Designing a Minibinder Against a Streptomyces DUF4232 Protein

The surface at stake is a broad patch built mostly from loops, with a few strand residues and the edge of a helix. It mixes acidic, basic, polar and greasy spots, so a binder has to match several kinds of chemistry at once. The target is a DUF4232 domain-containing protein from unclassified Streptomyces, and the binder is a 66-residue minibinder of three helices. Every structure and binding effect described here is a computer prediction; none has been measured in a laboratory.

Target sequence: MRIATRFLSRTAASSMVVTAALALVGIQAAGQTASAATKRAPSVVTCTAANMKLTVTEASRPINHLLIKATNTGAKPCYAYNAPFLRAGADAQAPLPWAEETTPQAVVTLKPGQSAYAGVLTYSPDGEGGSTAKTLGVILADRDGDATGKEKTQKLPNGGVFFNSAATVTYWQDNAADALSW
Starting binder sequence: QNKFAFWFNGGDPFGQAYLRFVQRIRLLERLEHLKEFLEKNKDLSEQDREFLEEKIERIEKRIKKL

Modelled complex:
């Protein structure tokens, strides 16, 4: 009878192998559900301006540099992803370029109280033009390089800082020396 | 730009080696540019010349660390 032959072929091949019931039962949940539910509550969060104290200082060496120090004031470790978005002056239409050659080999991770550093080259003689800014707007970046949180405005020293076309900002570093080595 | 940085910050060993290679090439190109600029611009102020010479030194040190 064709039905019996057809039934055996189909059930043997598809339905029973799907073993969806068996795979669902035996393997379905045991390991994966247990591991997913309890162990991966995010213990390391994204660093955002809301949980960071920001300071901006002029570096005496090298000249034409600012140092941004961002300190984790939160209770959890956080990732300082990528680099800060910086607006040099209230009228700036775009953030400073990120110096791609300063991308760290590993994301800077900050325990509570630890700091990340970004160096800002403000101008270089091989750059062009420029203007003086009195403020630096700071927004932190997330893992995808998108802005996260609100812009925090920092007052620049000396009543203002001159920026020209050579101005750039480093990716976050775990120490000031590496941030100023660009 | 930002997407590129994301892909390499995850700790993939091949991605990290590629990142260092690209960074080395970019730094070498910048170094050549600055040296040529100094050669072509002999009338720079002492301060500007010193600044660029110190920048060259910082770039050279960074290349050694890669």
């Amino acid at each position: 009878m064709r039905i019996a032959t057809r039934f055996l072929s189909r059930t043997a091949a598809s339905s029973m192998v799907v073993t969806a019931a068996l795979a669902l039962v035996g393997i379905q949940a045991a390991g994966q559900t247990a591991s997913a539910a309890t162990k991966r509550a995010p213990s390391v969060v994204t660093c955002t301006a809301a949980n960071m104290k920001l300071t901006v200082t002029e570096a005496s060496r090298p000249i034409n540099h600012l140092l941004i120090k961002a300190t984790n004031t939160g209770a959890k470790p956080c990732y300082a992803y990528n680099a800060p978005f910086l607006r040099a002056g209230a009228d700036a239409q775009a953030p400073l370029p990120w110096a791609e050659e300063t991308t760290p080999q590993a994301v800077v991770t900050l325990k509570p109280g630890q700091s990340a550093y970004a160096g800002v080259l403000t101008y270089s003689p091989d750059g062009e033009g420029g203007s003086t800014a009195k403020t630096l707007g700071v927004i932190l970046a997330d893992r995808d390089g998108d802005a996260t949180g609100k812009e925090k405005t920092q007052k620049l020293p000396n009543g203002g800082v001159f920026f020209n076309s050579a101005a750039t900002v480093t990716y976050w570093q775990d120490n000031a020396a590496d941030a100023l080595s660009w | 730009q930002n997407k590129f940085a994301f892909w390499f910050n995850g700790g993939d060993p091949f991605g990290q080696a590629y990142l260092r290679f690209v960074q080395r090439i970019r730094l070498l190109e910048r170094l050549e540019h600055l040296k040529e600029f100094l050669e072509k611009n002999k009338d720079l102020s002492e301060q500007d010349r010193e600044f660029l010479e110190e920048k060259i030194e910082r770039i050279e040190k960074r290349i050694k660390k890669l």

In the starting model, the binder's helix 2 runs along target residues Glu101, Thr103 and Gln105. There binder Arg30 forms a salt bridge with Glu101, and the side chain of binder Gln23 hydrogen-bonds to the backbone of Glu101 and Thr103. Helix 3 covers target Arg61 to Asn64 and Ser124 to Pro125, with binder Phe51 packed among them and binder Glu54 paired with Arg61. Helix 1 adds binder Phe6 against target Arg143. Each trial below is compared with the working design, the best one so far.

Trial 1 is R26Y, in helix 2. Annotation for R26Y: predicted to be affinity-reducing. Binder Arg26 only grazes target Glu100, and Tyr26 only grazes Glu101. The pose shifts, and binder Arg20 loses its contacts with target Gln105, as Arg62 does its hydrogen bond to Ser181. A likely factor is charge: tyrosine cannot offer this acidic stretch the positive charge that arginine can. The working design stays as it was.

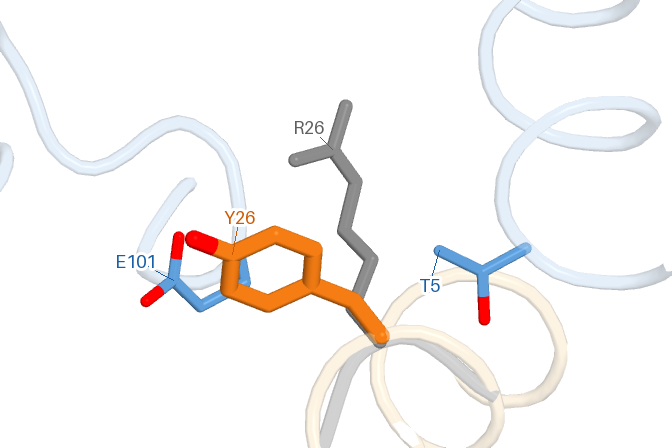
R26Y with the old binder laid onto the new pose, near target Glu101; the old side chain is gray, the new one orange and the target's residues blue. Each close-up shows one of several predicted models, with close polar atoms joined by dashes; the text follows the consensus of the predictions, so the two can differ.

Trial 2 is L34E/D48E/F51Y, one change in helix 2 and two in helix 3. L34E/D48E/F51Y: a worse binder, by prediction. Glu34 places a negative charge near target Asp126, where Leu34 made only slight contact. Glu48 still packs against target Pro125, as Asp48 did, while Tyr51 keeps Ile63, Ser124 and Pro125 but loses Asn64. Repulsion at Asp126 may contribute, but the three changes came together and none can be blamed alone. They are not carried forward.

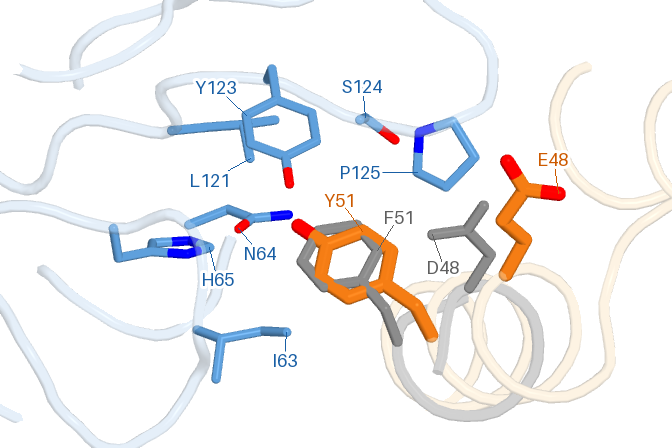
F51Y and D48E beside target residues Ile63, Asn64, Tyr123, Ser124 and Pro125.

Trial 3 is E50K, in helix 3. One would expect the E50K variant to bind the target just as tightly as the working design. Binder Glu50 makes only glancing contact with target Arg61, and Lys50 has no lasting contact. Elsewhere, binder Arg26 gains packing on target Glu100 while Lys65 loses its salt bridge with Asp178. Glu50 probably had little to lose, its contact being so slight. The working design is unchanged.

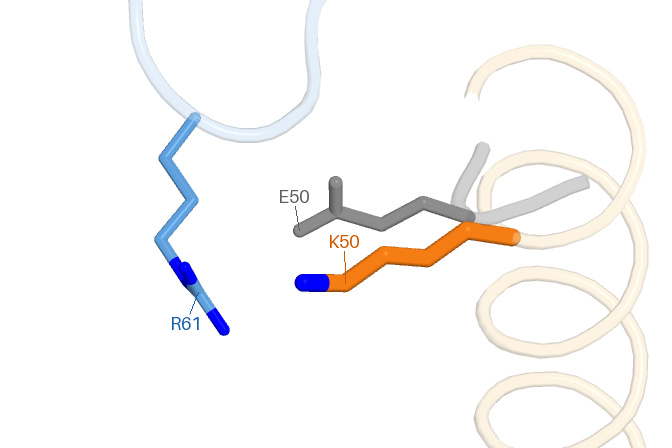
E50K near target Arg61.

Trial 4 is N2Y, near the start of helix 1. Binding of the binder after N2Y is predicted to be on par with that of the working design. Asn2 brushes target Asn82, whereas Tyr2 packs against target Tyr171. Two aromatic rings can make a favorable pair, yet this new contact appears to add little overall. The change is not kept.

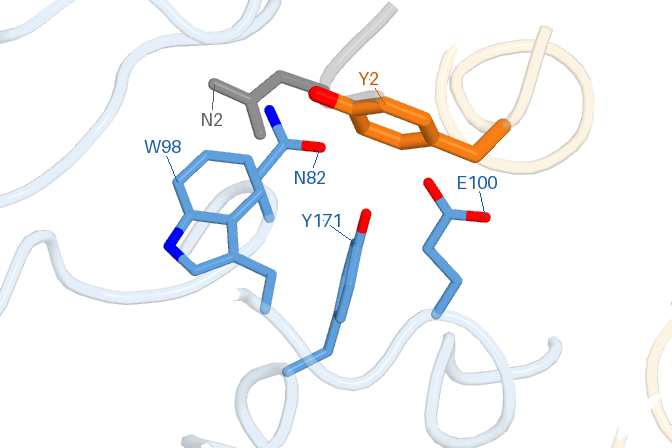
N2Y with the old binder laid onto the new pose, near target residues Asn82, Trp98, Glu100 and Tyr171.

Trial 5 is A5E, also in helix 1. In our computational screen, A5E was predicted to strengthen binding. Ala5 has slight contact with target Thr103; Glu5 ends up near target Asp144, another negative charge, which should be unfavorable if anything. The pose shifts as well, but the listed contacts do not explain the gain. A5E joins the working design.

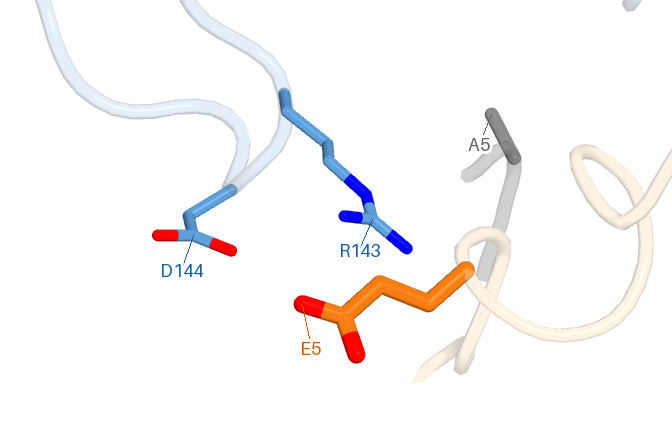
A5E with the old binder laid onto the new pose, near target Arg143 and Asp144.

Trial 6 is Q47R, in helix 3. For Q47R, the model expects binding to rise. Gln47 packs on target Ile63; Arg47 keeps that packing and adds a hydrogen bond to target Asn64. The pose shifts too, with binder Trp7 now packing on Tyr81, Asn82 and Val107, while binder Arg62 loses a hydrogen bond to the backbone of Asp178. Arginine's longer, polar side chain plausibly helps it serve both neighbors. Q47R is carried forward alongside A5E.

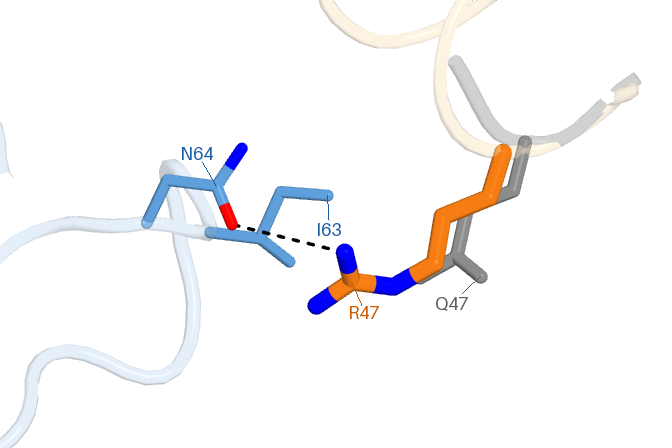
Q47R with the old binder laid onto the new pose, beside target Ile63 and Asn64.

Trial 7 is G11P, in the loop between helices 1 and 2. Annotation for G11P: strongly affinity-reducing, as predicted. Neither residue has a lasting contact with the target, but the pose shifts. Binder Phe4 loses target Asp144, and Trp7 loses Tyr81 and Asn82. Proline is much more rigid than glycine, so the likeliest cost is to the loop's shape. The working design keeps Gly11.

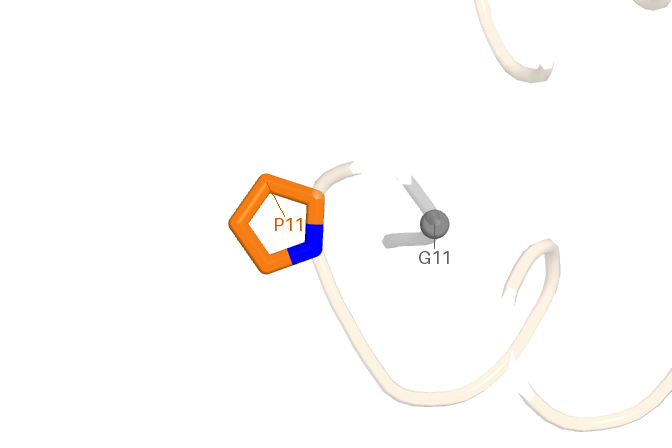
G11P with the old binder laid onto the new pose; no target residue is close enough to be drawn.

Trial 8 is F6L, in helix 1. F6L: no change in binding, according to the model. In the current pose, Phe6 merely skims target Gln105, and Leu6 has no steady contact. The Phe4 contact with target Asp144 and the Trp7 contacts with Tyr81 and Asn82 disappear as well. Leucine keeps the position greasy, which may be all it needs. Phe6 stays.

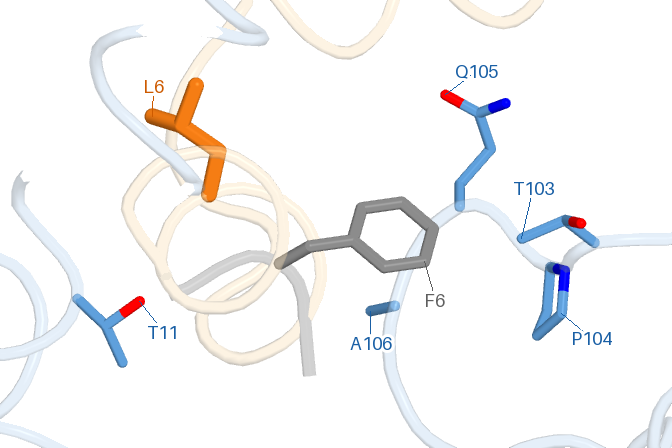
F6L near target residues Thr103, Pro104 and Gln105.

Trial 9 is V22W, in helix 2. One would expect the V22W variant, compared with the working design, to bind the target more weakly. Val22 has no steady target contact, while Trp22 packs on target Glu100 and Glu101. Binder Arg20 gains packing on Gln105, but Arg26 loses its packing on Glu101 and Phe4 loses Asp144. Tryptophan's bulk may disturb its neighbors as the pose shifts. Val22 remains in the working design.

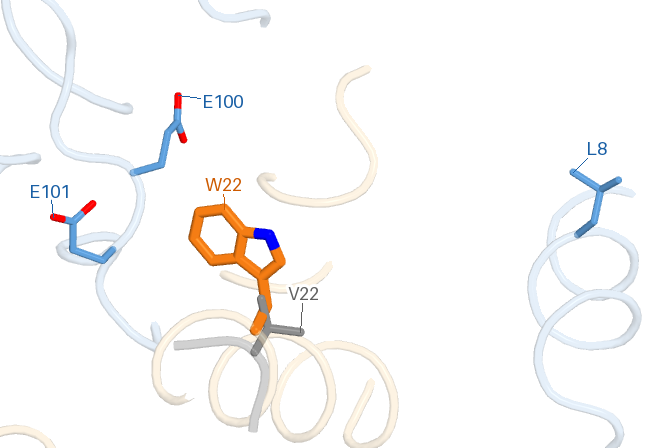
V22W beside target Glu100 and Glu101.

Trial 10 is R62I, near the end of helix 3. Binding of the binder after R62I is predicted to be on par with that of the working design. Arg62 makes only light contact with target Glu101, Asp178, Ser181 and Trp182; Ile62 packs on Ser181 and Trp182. Binder Arg58 gains a hydrogen bond to the backbone of Ser181, and the backbones of binder Phe8 and target Val107 pair up, but the Phe4 and Trp7 contacts are lost again. Greasy packing may simply offset the lost charge. The change is set aside.

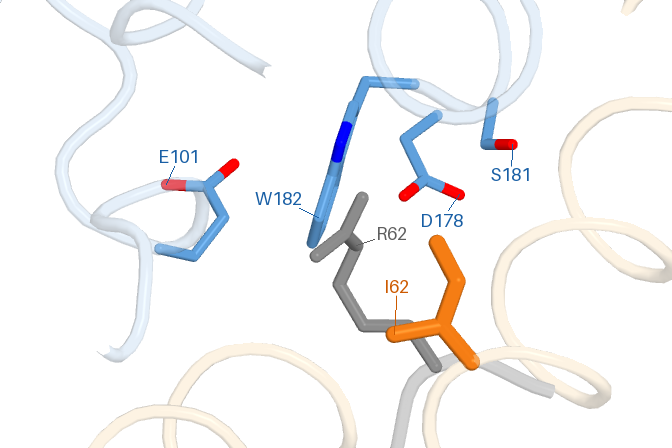
R62I near target residues Glu101, Asp178, Ser181 and Trp182.

Trial 11 is V22W/F51Q/R62I, combining the two previous changes with a new one in helix 3. In our computational screen, V22W/F51Q/R62I was predicted to strengthen binding. Trp22 again packs on target Glu100 and Glu101, and Ile62 on Ser181. Phe51 packs on Ile63, Asn64, Leu121, Ser124 and Pro125; Gln51 keeps only the first two but hydrogen-bonds to Asn64 and to the backbone of Tyr123. Binder Arg26 also gains a salt bridge with Glu101. Glutamine's polarity suits Asn64, but F51Q was not tried alone, so the gain belongs to the set. All three changes enter the working design.

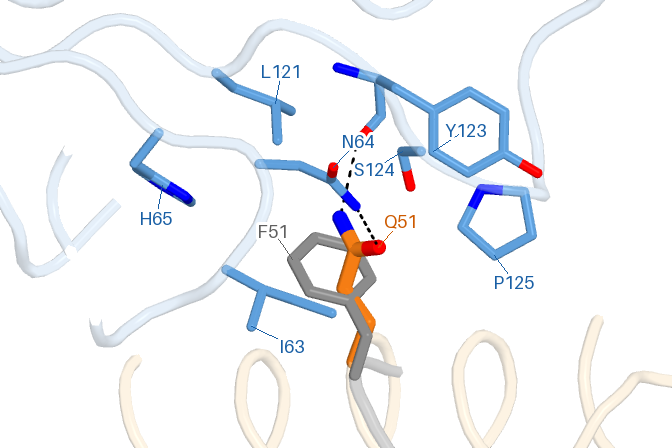
F51Q beside target residues Ile63, Asn64, Leu121, Tyr123, Ser124 and Pro125.

Trial 12 is K3R, in helix 1. For K3R, the model expects binding to fall, and by a large margin. Neither Lys3 nor Arg3 has a steady target contact, and both are positively charged. The pose shifts, costing binder Asp48 its packing on target Tyr123 and Arg58 its hydrogen bond to the backbone of Ser181. Why so mild a swap should do this is not clear from the contacts. Lys3 stays.

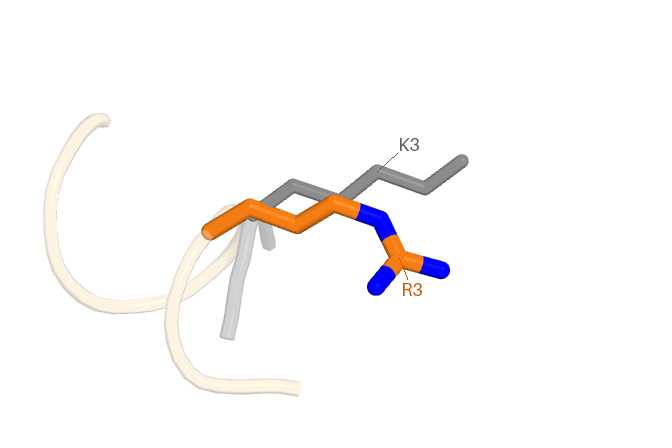
K3R, with no target residue close enough to be drawn.

Trial 13 is E54P, in the middle of helix 3. Annotation for E54P: predicted to be strongly affinity-reducing. Glu54 forms a salt bridge with target Arg61; for Pro54 the model cannot settle on a reliable placement. Proline carries no charge to answer arginine and tends to break helices, so both may matter. Glu54 is retained.

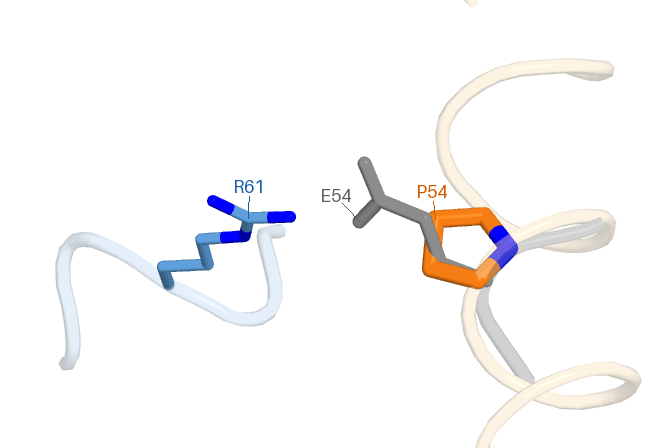
E54P laid onto the earlier design's pose, near target Arg61.

Trial 14 is K3R/F8P/G11P, two changes in helix 1 and one in the loop after it. K3R/F8P/G11P: a far worse binder, the model predicts. Phe8 packs on target Val107, while Pro8 only touches Tyr79 lightly. Arg3 still has no steady contact, and Pro11 just reaches Gln105. Binder Arg26 loses its salt bridge with Glu101, and Asp48 its contacts with Tyr123. K3R and G11P each looked costly alone, which fits this result, though the shares cannot be separated. The working design stands.

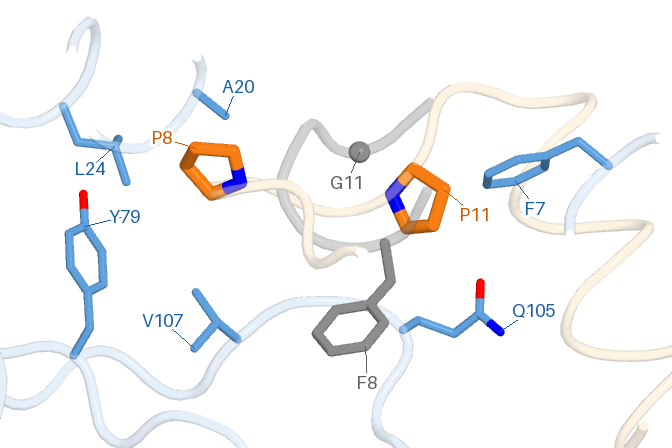
F8P and G11P with the old binder laid onto the new pose, near target residues Tyr79, Gln105 and Val107.

Trial 15 is F8P alone. One would expect the F8P variant to bind the target just as tightly as the working design. Here Pro8 packs on target Tyr79 as well as Val107, so a greasy contact survives despite a shift in pose. That may be why the swap is tolerated. With no gain predicted, Phe8 remains.

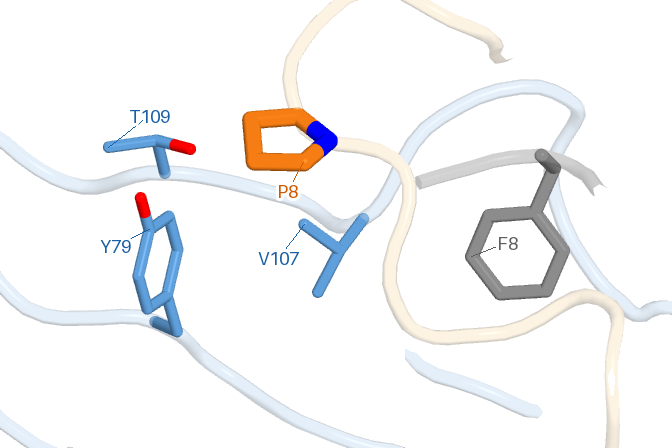
F8P with the old binder laid onto the new pose, near target Tyr79 and Val107.

The best design overall is therefore the one from trial 11, carrying A5E, Q47R, V22W, F51Q and R62I. It is predicted to bind far better than the starting design.

Final binder sequence: QNKFEFWFNGGDPFGQAYLRFWQRIRLLERLEHLKEFLEKNKDLSERDREQLEEKIERIEKIIKKL

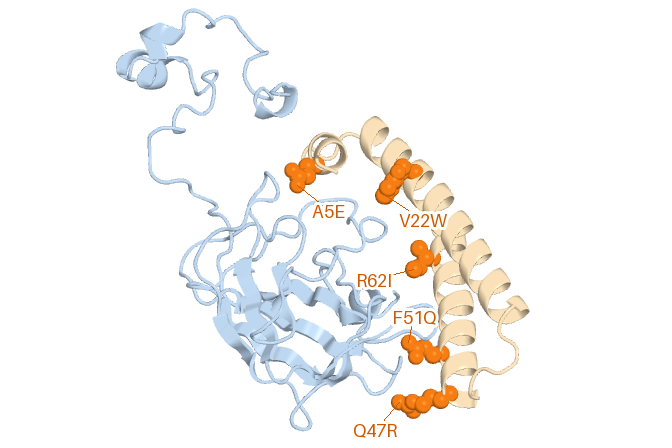
The whole final complex, with the target pale blue, the binder pale orange and the side chains that differ from the start shown as orange spheres.

What does this target want from a binder? The predictions favor positive charge facing target Glu101, supplied by binder Arg26 and Arg30, with Gln23 holding the nearby backbone. They favor a negative charge at binder position 54 to meet target Arg61. Around target Ile63 and Asn64, long polar side chains that can both pack and hydrogen-bond look suitable: Arg47 improved the prediction by itself, and Gln51 did so within a set. Near target Val107, position 8 needs something greasy, and phenylalanine or proline will do. Position 62 accepts arginine or isoleucine, while tryptophan at 22 appears to pay only in the right company.

The predictions advise against proline at positions 11 and 54, and against replacing Lys3 with arginine, even though residues 3 and 11 do not steadily touch the target. Negative charge near the target's acidic residues deserves caution rather than a ban: L34E sat in a losing set, yet A5E helped for reasons the contacts leave open.